Side-chain swaps in a nanobody against a Kitasatospora DUF4192 domain-containing protein

The target, a DUF4192 domain-containing protein from Kitasatospora: SRKAIIGGLDPVGPPADAAQCEALSRAEAVDALAREQRLALLDQAFAEFRAGARELDADRTAQLLLALRDRLVRDRGVEYARPDELAPAERLWRFLARRAVPPYEGCAVAPLTLLAWTSWVAGDTATARVVLGHVLRLAPGYLLAELLYESLNDGMTPQGLLAAVEAQRRRREEPGDATVPGEEPRPPAGGAPNAEAPPPA

The starting nanobody, numbered sequentially along the chain: DVQLVESGGGVVQPGGSLRLSCVASGYISSIYRIGWYRQAPGKEREKVAHIYSNGHTSYADSAKGRFTISRDESKNTVYLQMNSLRPEDTAAYYCRALSFGLSPEYWGQGTLVTVSS

The two are predicted to dock like this:
């Protein structure tokens, strides 16, 4: 049911919640790491889940939750979508979402969106729809969740987006690829008129 | 970057027709979906129609049966054919593109449609 799906994603309770909250407060410096270092944190955690891990310590968990606020780190998570990657990705996103304990509930937005994407690719459209609806109540206007939710409600299947995601991943994996104009991060487009100003850091 | 330029708005009588155009330029190979949205004075912007890169279309209930979204790939143009127009269709109409890479949205400047007798 919808309530059972969402309830299974509630933050962990005592005593784990207090330990995780403290780790999140310590990890605020993760924003000072280079993006490549933040991507490596995610790739390493995924490799461990792929090898059978079901949890991470509170400090690594906190670093990942904060790093996933970066769109490009989150987009790396979207790429874990090959058939043998779906189950460990789902486990990682569920684990991370439940560790966004108060007052850090906003950190669940990215892992929940990734969970919905992974579920949709895996064929569990019902879970994907329920989770995306929940994400958009938490964060109205979160663009990835809006895109996925609208596509799903429009009757799209994930295959079109998946093909684009796989093509992007292959370009990332090619040695020596310089940034091409279309691969650079775009500034937020949300109605802002000024194209001359660089985006905020 | 993707740039979108709308045209085709104007003043029309109830029951009339208009065809809006949205010309896309720049890095258009990245576009996943183009849509038309509208905003009437004092109201929130709302979906009118979507067209996806694979040709799939979707319409808001208010548009079904009266409006048609289509594209001409040779001109990089998306059209909104609006028939049986009503005064409540009066709004600024905007073209919106979402691109692959799970990233930015792009908006056109808007084109005004006025339906009045």
């Amino acid at each position: 049911s919808r309530k059972a799906i969402i309830g299974g994603l509630d933050p962990v309770g005592p005593p784990a919640d207090a330990a995780q909250c403290e780790a999140l407060s310590r990890a605020e410096a993760v924003d000072a790491l280079a993006r490549e270092q933040r991507l490596a944190l995610l790739d390493q955690a995924f490799a461990e889940f792929r090898a059978g891990a079901r949890e991470l310590d509170a400090d690594r968990t906190a670093q990942l939750l904060l790093a996933l606020r970066d769109r490009l780190v989150r987009d790396r998570g979207v790429e874990y979508a090959r058939p043998d990657e779906l189950a460990p990705a789902e486990r990682l996103w569920r684990f991370l979402a439940r560790r966004a304990v108060p007052p850090y509930e906003g950190c669940a937005v990215a892992p929940l969106t990734l969970l919905a994407w992974t579920s949709w690719v895996a064929g569990d459209t019902a879970t994907a729809r329920v989770v995306l609806g929940h994400v958009l109540r938490l964060a109205p206007g979160y663009l990835l969740a809006e895109l996925l939710y609208e596509s799903l409600n429009d009757g799209m299947t994930p295959q079109g987006l998946l093909a684009a995601v796989e093509a992007q991943r292959r370009r990332r994996e090619e040695p020596g690829d310089a940034t091409v104009p279309g691969e650079e991060p775009r500034p937020p487009a949300g109605g802002a008129p000024n194209a001359e100003a660089p985006p905020p850091a | 970057d993707v740039q979108l330029v709308e045209s085709g708005g104007g003043v029309v009588q109830p029951g009339g027709s208009l065809r809006l155009s949205c010309v896309a330029s720049g890095y258009i190979s990245s576009i996943y979906r183009i849509g038309w949205y509208r905003q009437a004075p004092g109201k929130e912007r709302e979906k009118v129609a979507h067209i996806y890169s694979n040709g799939h279309t979707s319409y808001a209930d208010s548009a079904k049966g009266r409006f048609t979204i289509s594209r001409d790939e040779s001109k990089n143009t998306v059209y909104l054919q609006m028939n049986s127009l009503r005064p409540e269709d009066t709004a600024a109409y905007y073209c919106r593109a979402l691109s692959f890479g799970l990233s930015p949205e792009y908006w056109g400047q808007g084109t005004l449609v006025t339906v009045s007798s």

All structures and binding outcomes here are computed predictions, and none comes from an assay.

Variant 1. The swap was P104L in the binder's CDR3, where proline only grazed target P187. Binding was predicted to be enhanced, so this became the working design. L104 packed against target R71, and in the shifted pose binder R96 formed a salt bridge with target E146 while binder F100 moved from target A164 to L147 and V165. Removing proline's backbone constraint may have let the loop settle differently.

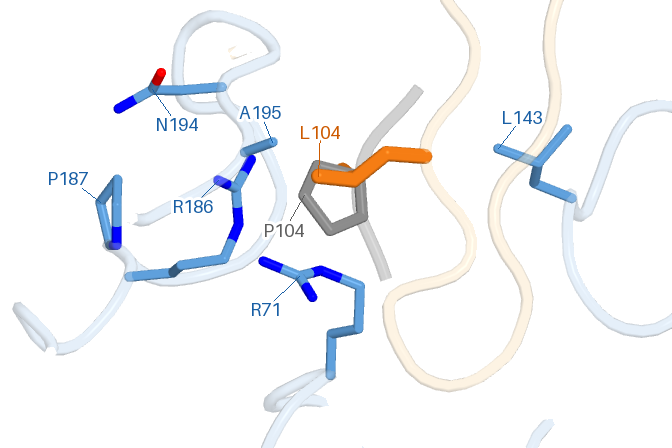
P104L beside target R71, L143 and P187, with the old side chain gray, the new one orange and target residues blue. Throughout, dashed lines are the polar contacts of just the one model drawn; a bond that most other predictions lack is treated as absent in the text.

Variant 2. This paired Y52I in CDR2 with S103Y in CDR3. Y52 had packed on target S151, D154 and M156 and hydrogen-bonded to D154, while S103 had hydrogen-bonded to target R74 and touched L144. The prediction placed the pair far below the working design. No reliable pose emerged. Losing the tyrosine's ring and hydroxyl at 52 or adding bulk at 103 could each have been responsible.

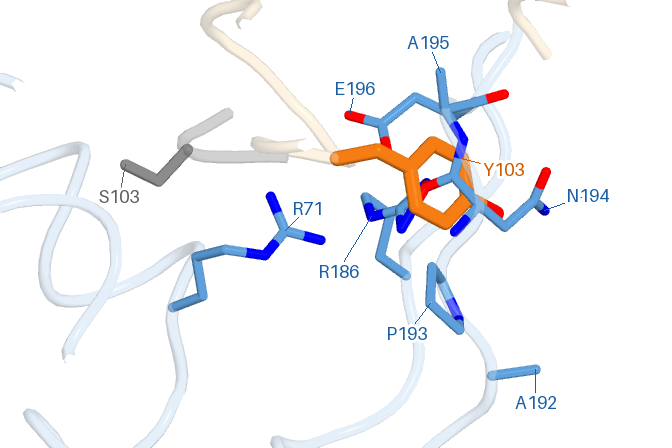
S103Y laid onto the earlier pose, near target R71, R186 and A192 through E196.

Variant 3. R96D reversed the charge of the CDR3 residue that paired with target E146. Of the two, the working design was the better predicted binder by a wide margin. D96 made no lasting contact, and binder Y52 lost its hydrogen bond to target D154 as the pose moved. An added acid was probably unwelcome on a face carrying target E146, E150 and D154.

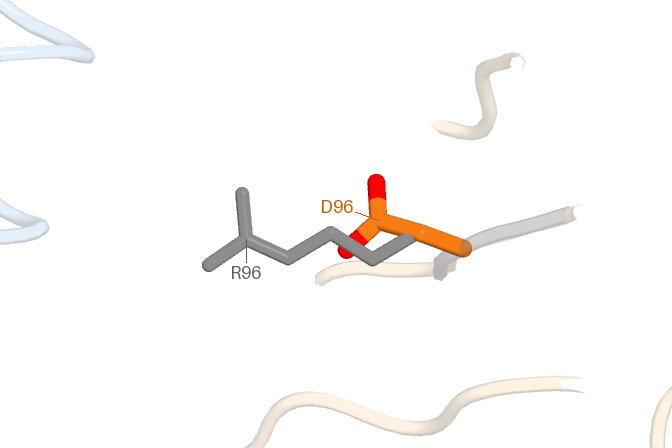
R96D, with the old binder laid onto the new pose and no target residue close enough to draw.

Variant 4. S58V replaced a CDR2 serine that both touched and hydrogen-bonded to target D154. Carrying it, the binder improved in predicted binding, and the swap was kept. V58 still packed on D154, framework K47 switched its salt bridge from target D154 to E150, and binder R96 let go of target E146. The contacts did not readily explain the gain, though the serine's hydrogen bond was apparently dispensable.

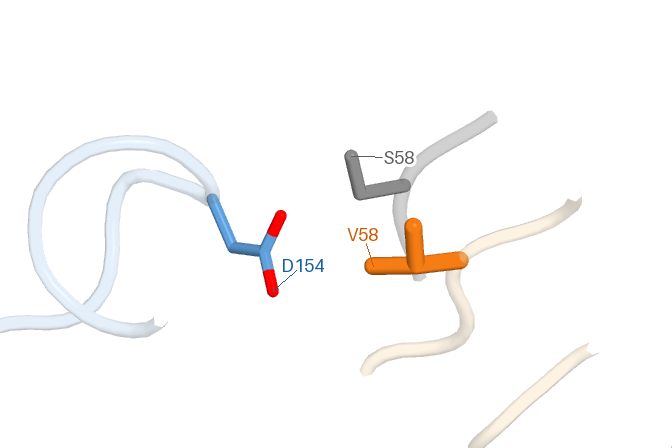
S58V next to target D154.

Variant 5. L98M and G101E went into CDR3 together. L98 had packed on target L147, and G101 had only brushed target D75. The computed outcome was a gain over the working design, and both were carried forward. M98 spanned target L143 and L147, whereas E101 barely met D75 and P187. Binder F100 now reached target V78 and W117, and binder R96 regained target E146, although binder L104 left target R71. Fuller hydrophobic packing was a plausible cause, but neither swap could be credited alone.

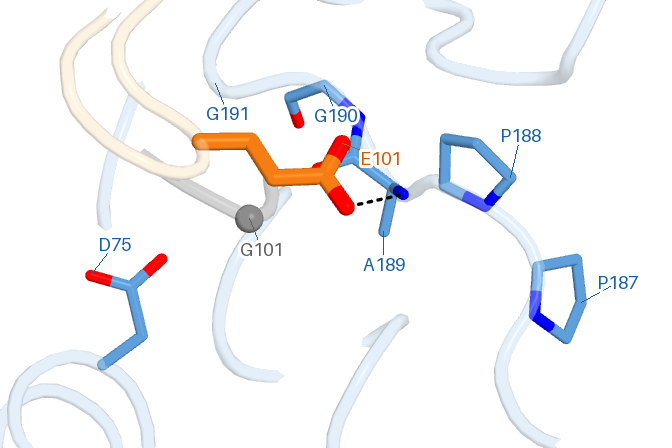
G101E near target D75 and P187 through G191.

Variant 6. Next came N54H in CDR2 with F100I in CDR3. N54 had rested on target M156, and F100 had sat among target V78, W117, L144, L147, L148, L161 and V165. The pair was expected to impair engagement relative to the working design. H54 kept the M156 contact, but I100 touched only L161, A164 and V165, and binder L102 lost its backbone hydrogen bond to target D75. The shorter, branched side chain probably underfilled the pocket, though H54 may have contributed.

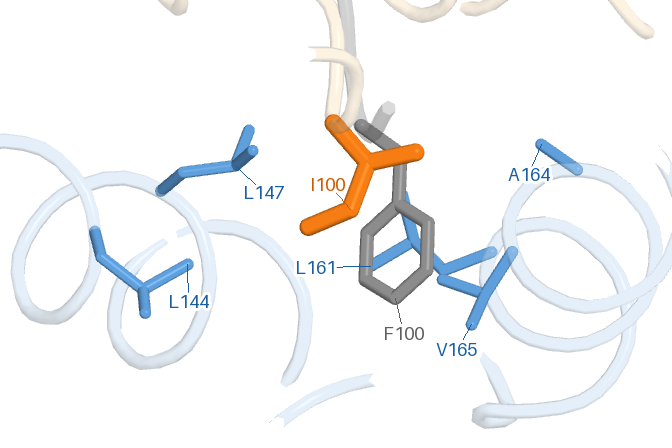
F100I with target L144, L147, L161, A164 and V165, the old binder laid onto the new pose.

Variant 7. F100I, replacing the same pocket-filling ring, was combined with S29G in CDR1, where serine had no steady target contact. This variant came out below the working design in predicted binding. G29 also stayed clear of the target, I100 reached only target L161 and A164, and binder S103 lost its hydrogen bond to target R74. The swap shared with variant 6 was the likelier culprit, although it was never tried alone.

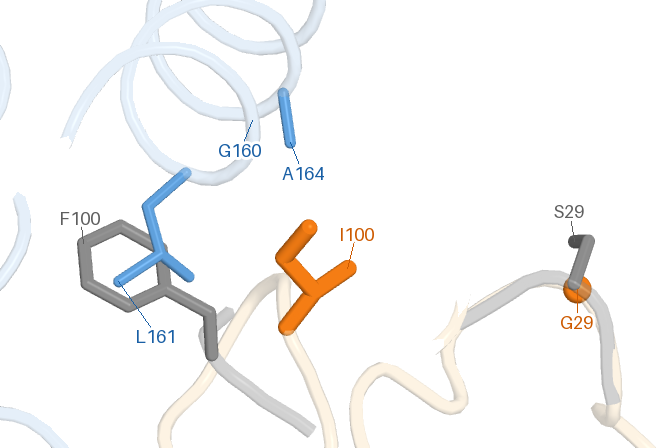
The F100I and S29G variant near target G160, L161 and A164, the old binder laid onto the new pose.

Variant 8. I31W enlarged a CDR1 residue that had made no lasting contact with the target. Between the two, the prediction favored the working design. W31 found target P188, but binder F100 slipped away from target V78, W117 and L144 toward A164. A new contact on a target loop seemingly could not make up for a poorly seated phenylalanine.

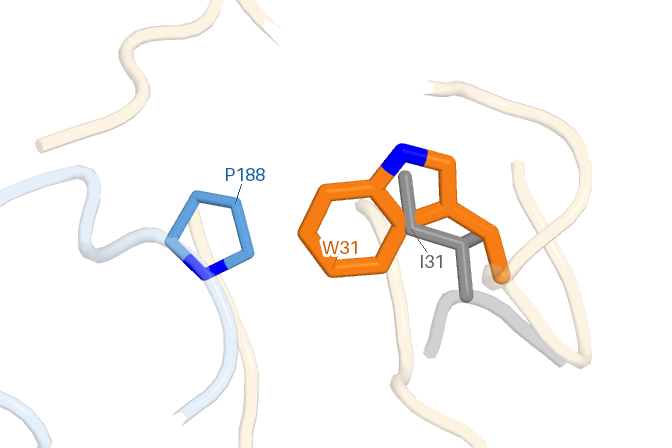
I31W beside target P188, the old binder laid onto the new pose.

Variant 9. Y52N and V58A both changed CDR2. Y52 had lain against target S151, D154 and M156, hydrogen-bonding to D154, and V58 had also packed on D154. With both swaps, the binder was severely impaired in predicted binding against the working design. There was no trustworthy pose to inspect. Both variants that removed Y52 ended this way, which suggested that the tyrosine mattered, but each carried a second swap.

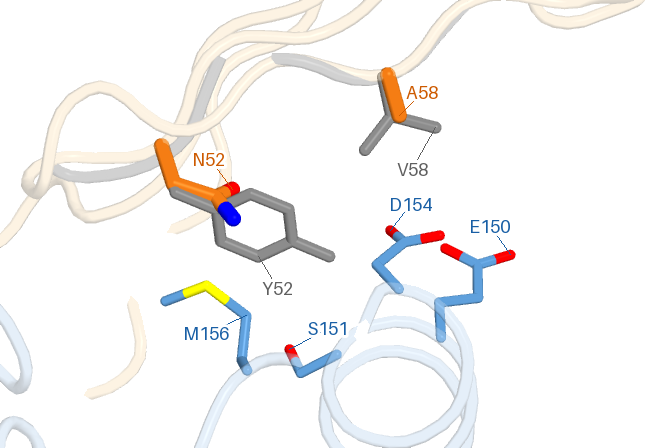
Y52N and V58A laid onto the earlier pose, with target E150, S151, D154 and M156.

Variant 10. E105D shortened a CDR3 glutamate that packed on target L143. Compared with the working design, the modelled outcome was a loss. D105 kept the charge and still touched L143, yet binder F100 lost target V78, W117 and L144. One methylene fewer may have been enough to reposition the loop, although the local contact did not show how.

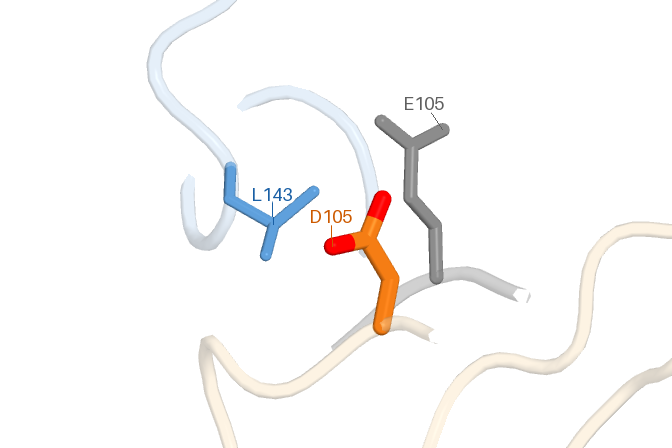
E105D against target L143.

Variant 11. F100M, made alone, replaced the aromatic ring lodged between target V78, W117 and the nearby leucines. Engagement was predicted to be weaker than in the working design. M100 touched only target A164, and binder L102 moved from target R71 and L72 to V78 and L144. With methionine and isoleucine both falling short, the pocket appeared to need phenylalanine's broad, flat shape as well as its hydrophobicity.

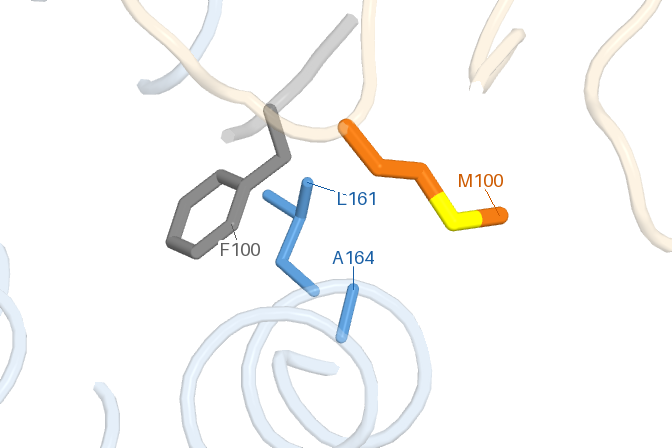
F100M near target L161 and A164, the old binder laid onto the new pose.

Variant 12. S99T added a methyl group to a CDR3 serine that just grazed target L147. The calculation put it about level with the working design, which stayed as it was. T99 had the same glancing contact, so the methyl presumably found little to pack against.

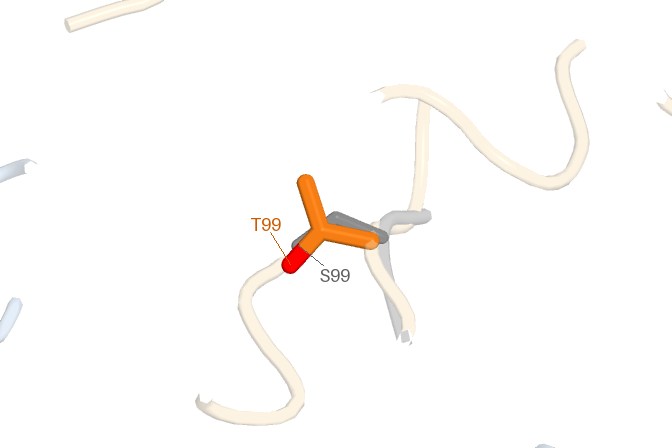
S99T, with no target residue near enough to be drawn.

Variant 13. G26A changed a CDR1 glycine with no steady contact on the target. Neither this variant nor the working design was clearly the better predicted binder, and glycine stayed. A26 made no stable contact either, consistent with a position outside the interface.

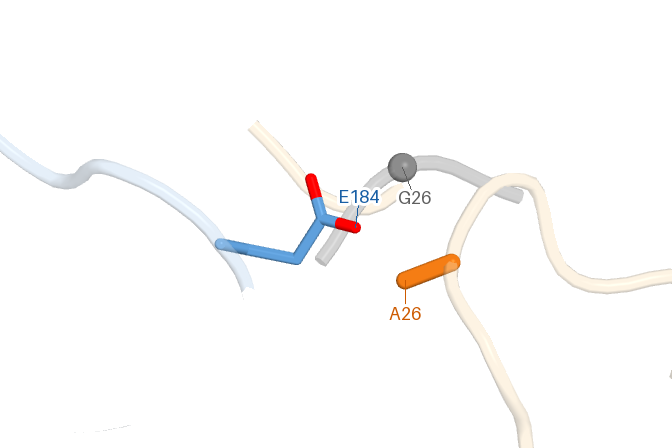
G26A near target E184, the old binder laid onto the new pose.

Variant 14. S103A removed the CDR3 hydroxyl that hydrogen-bonded to target R74, from a residue that also packed on L143 and L144. Predicted binding was essentially unchanged from the working design, which kept its serine. A103 held both leucine contacts, and the backbone of binder L102 switched its hydrogen bond from target R71 to R74, perhaps compensating for the missing hydroxyl.

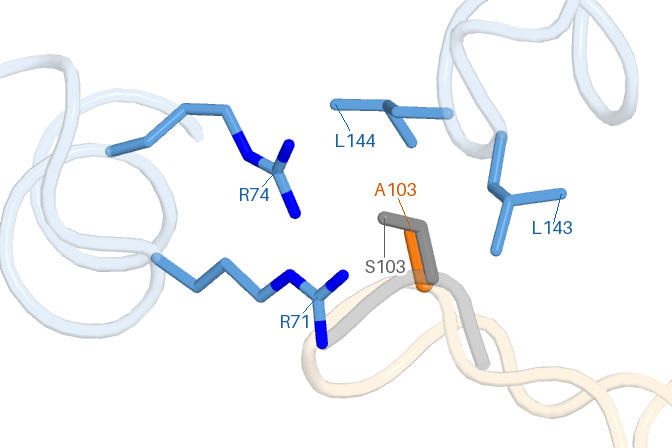
S103A among target R71, R74, L143 and L144.

Variant 15. S103E put a longer, charged side chain in place of that serine, between target R74, L143 and L144. The predicted result was a loss against the working design. E103 formed a salt bridge with R74 and packed on R71 and L143, but binder F100 lost target V78 and W117, and binder R96 lost target E146. Since alanine was tolerated, small size probably mattered more here than charge pairing.

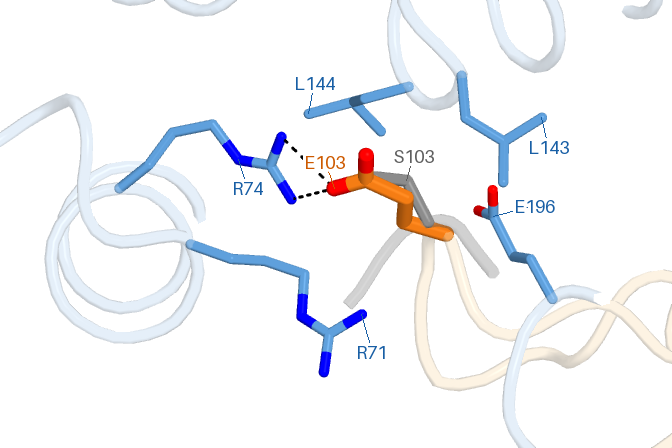
E103 from the S103E swap, with target R71, R74, L143, L144 and E196.

Variant 16. S99R placed a long, basic residue where the CDR3 serine had skimmed target L147. Engagement was expected to be roughly preserved, and the working design was retained. R99 hydrogen-bonded to the backbone of target G182, probably too peripheral a contact to matter. Together with S99T, this suggested a permissive position.

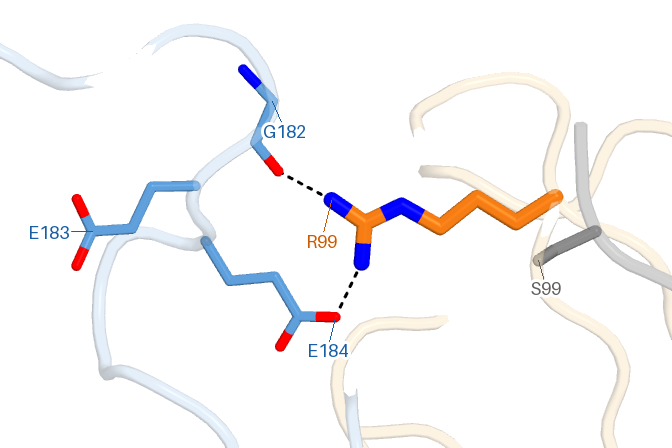
S99R beside target G182, E183 and E184.

Variant 17. S53L enlarged a CDR2 serine that had no lasting contact with the target. The prediction ranked it about even with the working design, so it was not adopted. L53 found no steady partner either, and likely pointed away from the target.

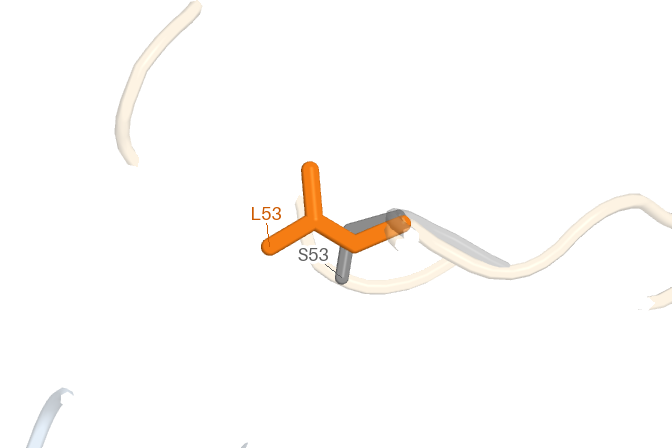
S53L, the old binder laid onto the new pose, with no target residue within drawing range.

The best design overall was variant 5, carrying S58V, L98M, G101E and P104L. It was predicted to bind far better than the starting nanobody, with a confidently modelled interface.

Its sequence: DVQLVESGGGVVQPGGSLRLSCVASGYISSIYRIGWYRQAPGKEREKVAHIYSNGHTVYADSAKGRFTISRDESKNTVYLQMNSLRPEDTAAYYCRAMSFELSLEYWGQGTLVTVSS

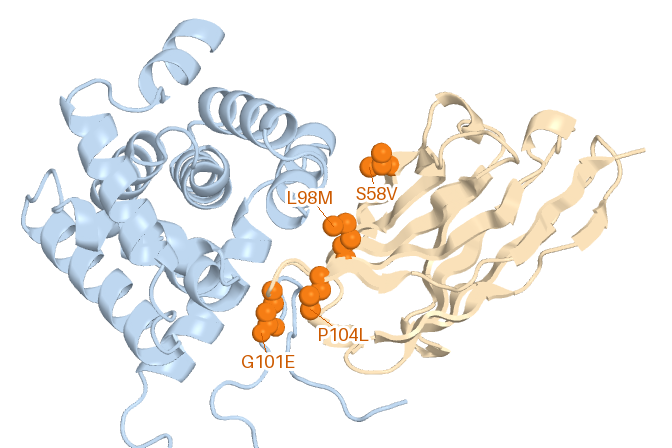
The final complex, with the target pale blue, the binder pale orange and side chains that differ from the start as orange spheres.

For this target, the predictions favor phenylalanine at binder position 100, seated among target V78, W117, L144, L147, L148, L161 and V165. Around it, they favor a CDR3 with M98 and E105 against target L143, a small serine or alanine at 103, leucine over proline at 104, and L102 offering its backbone to target R71 and D75.

Along the target's acidic stretch, the favored design set binder R96 against E146, and binder R33 and K47 against E150. Binder H50, Y52 and H56 hydrogen-bonded to target D154, with binder V58 packed alongside, while binder Y32 covered target L147, M156 and L161. Of these, only 52, 58 and 96 were varied, and Y52 never alone.

The predictions argue against an acid at binder position 96, isoleucine or methionine at 100, a shorter acid at 105 and, more tentatively, replacing Y52. They also disfavor tryptophan at 31 and glutamate at 103, whose new contacts came with F100 slipping out of place. The swaps tried at 26, 53 and 99 made little predicted difference.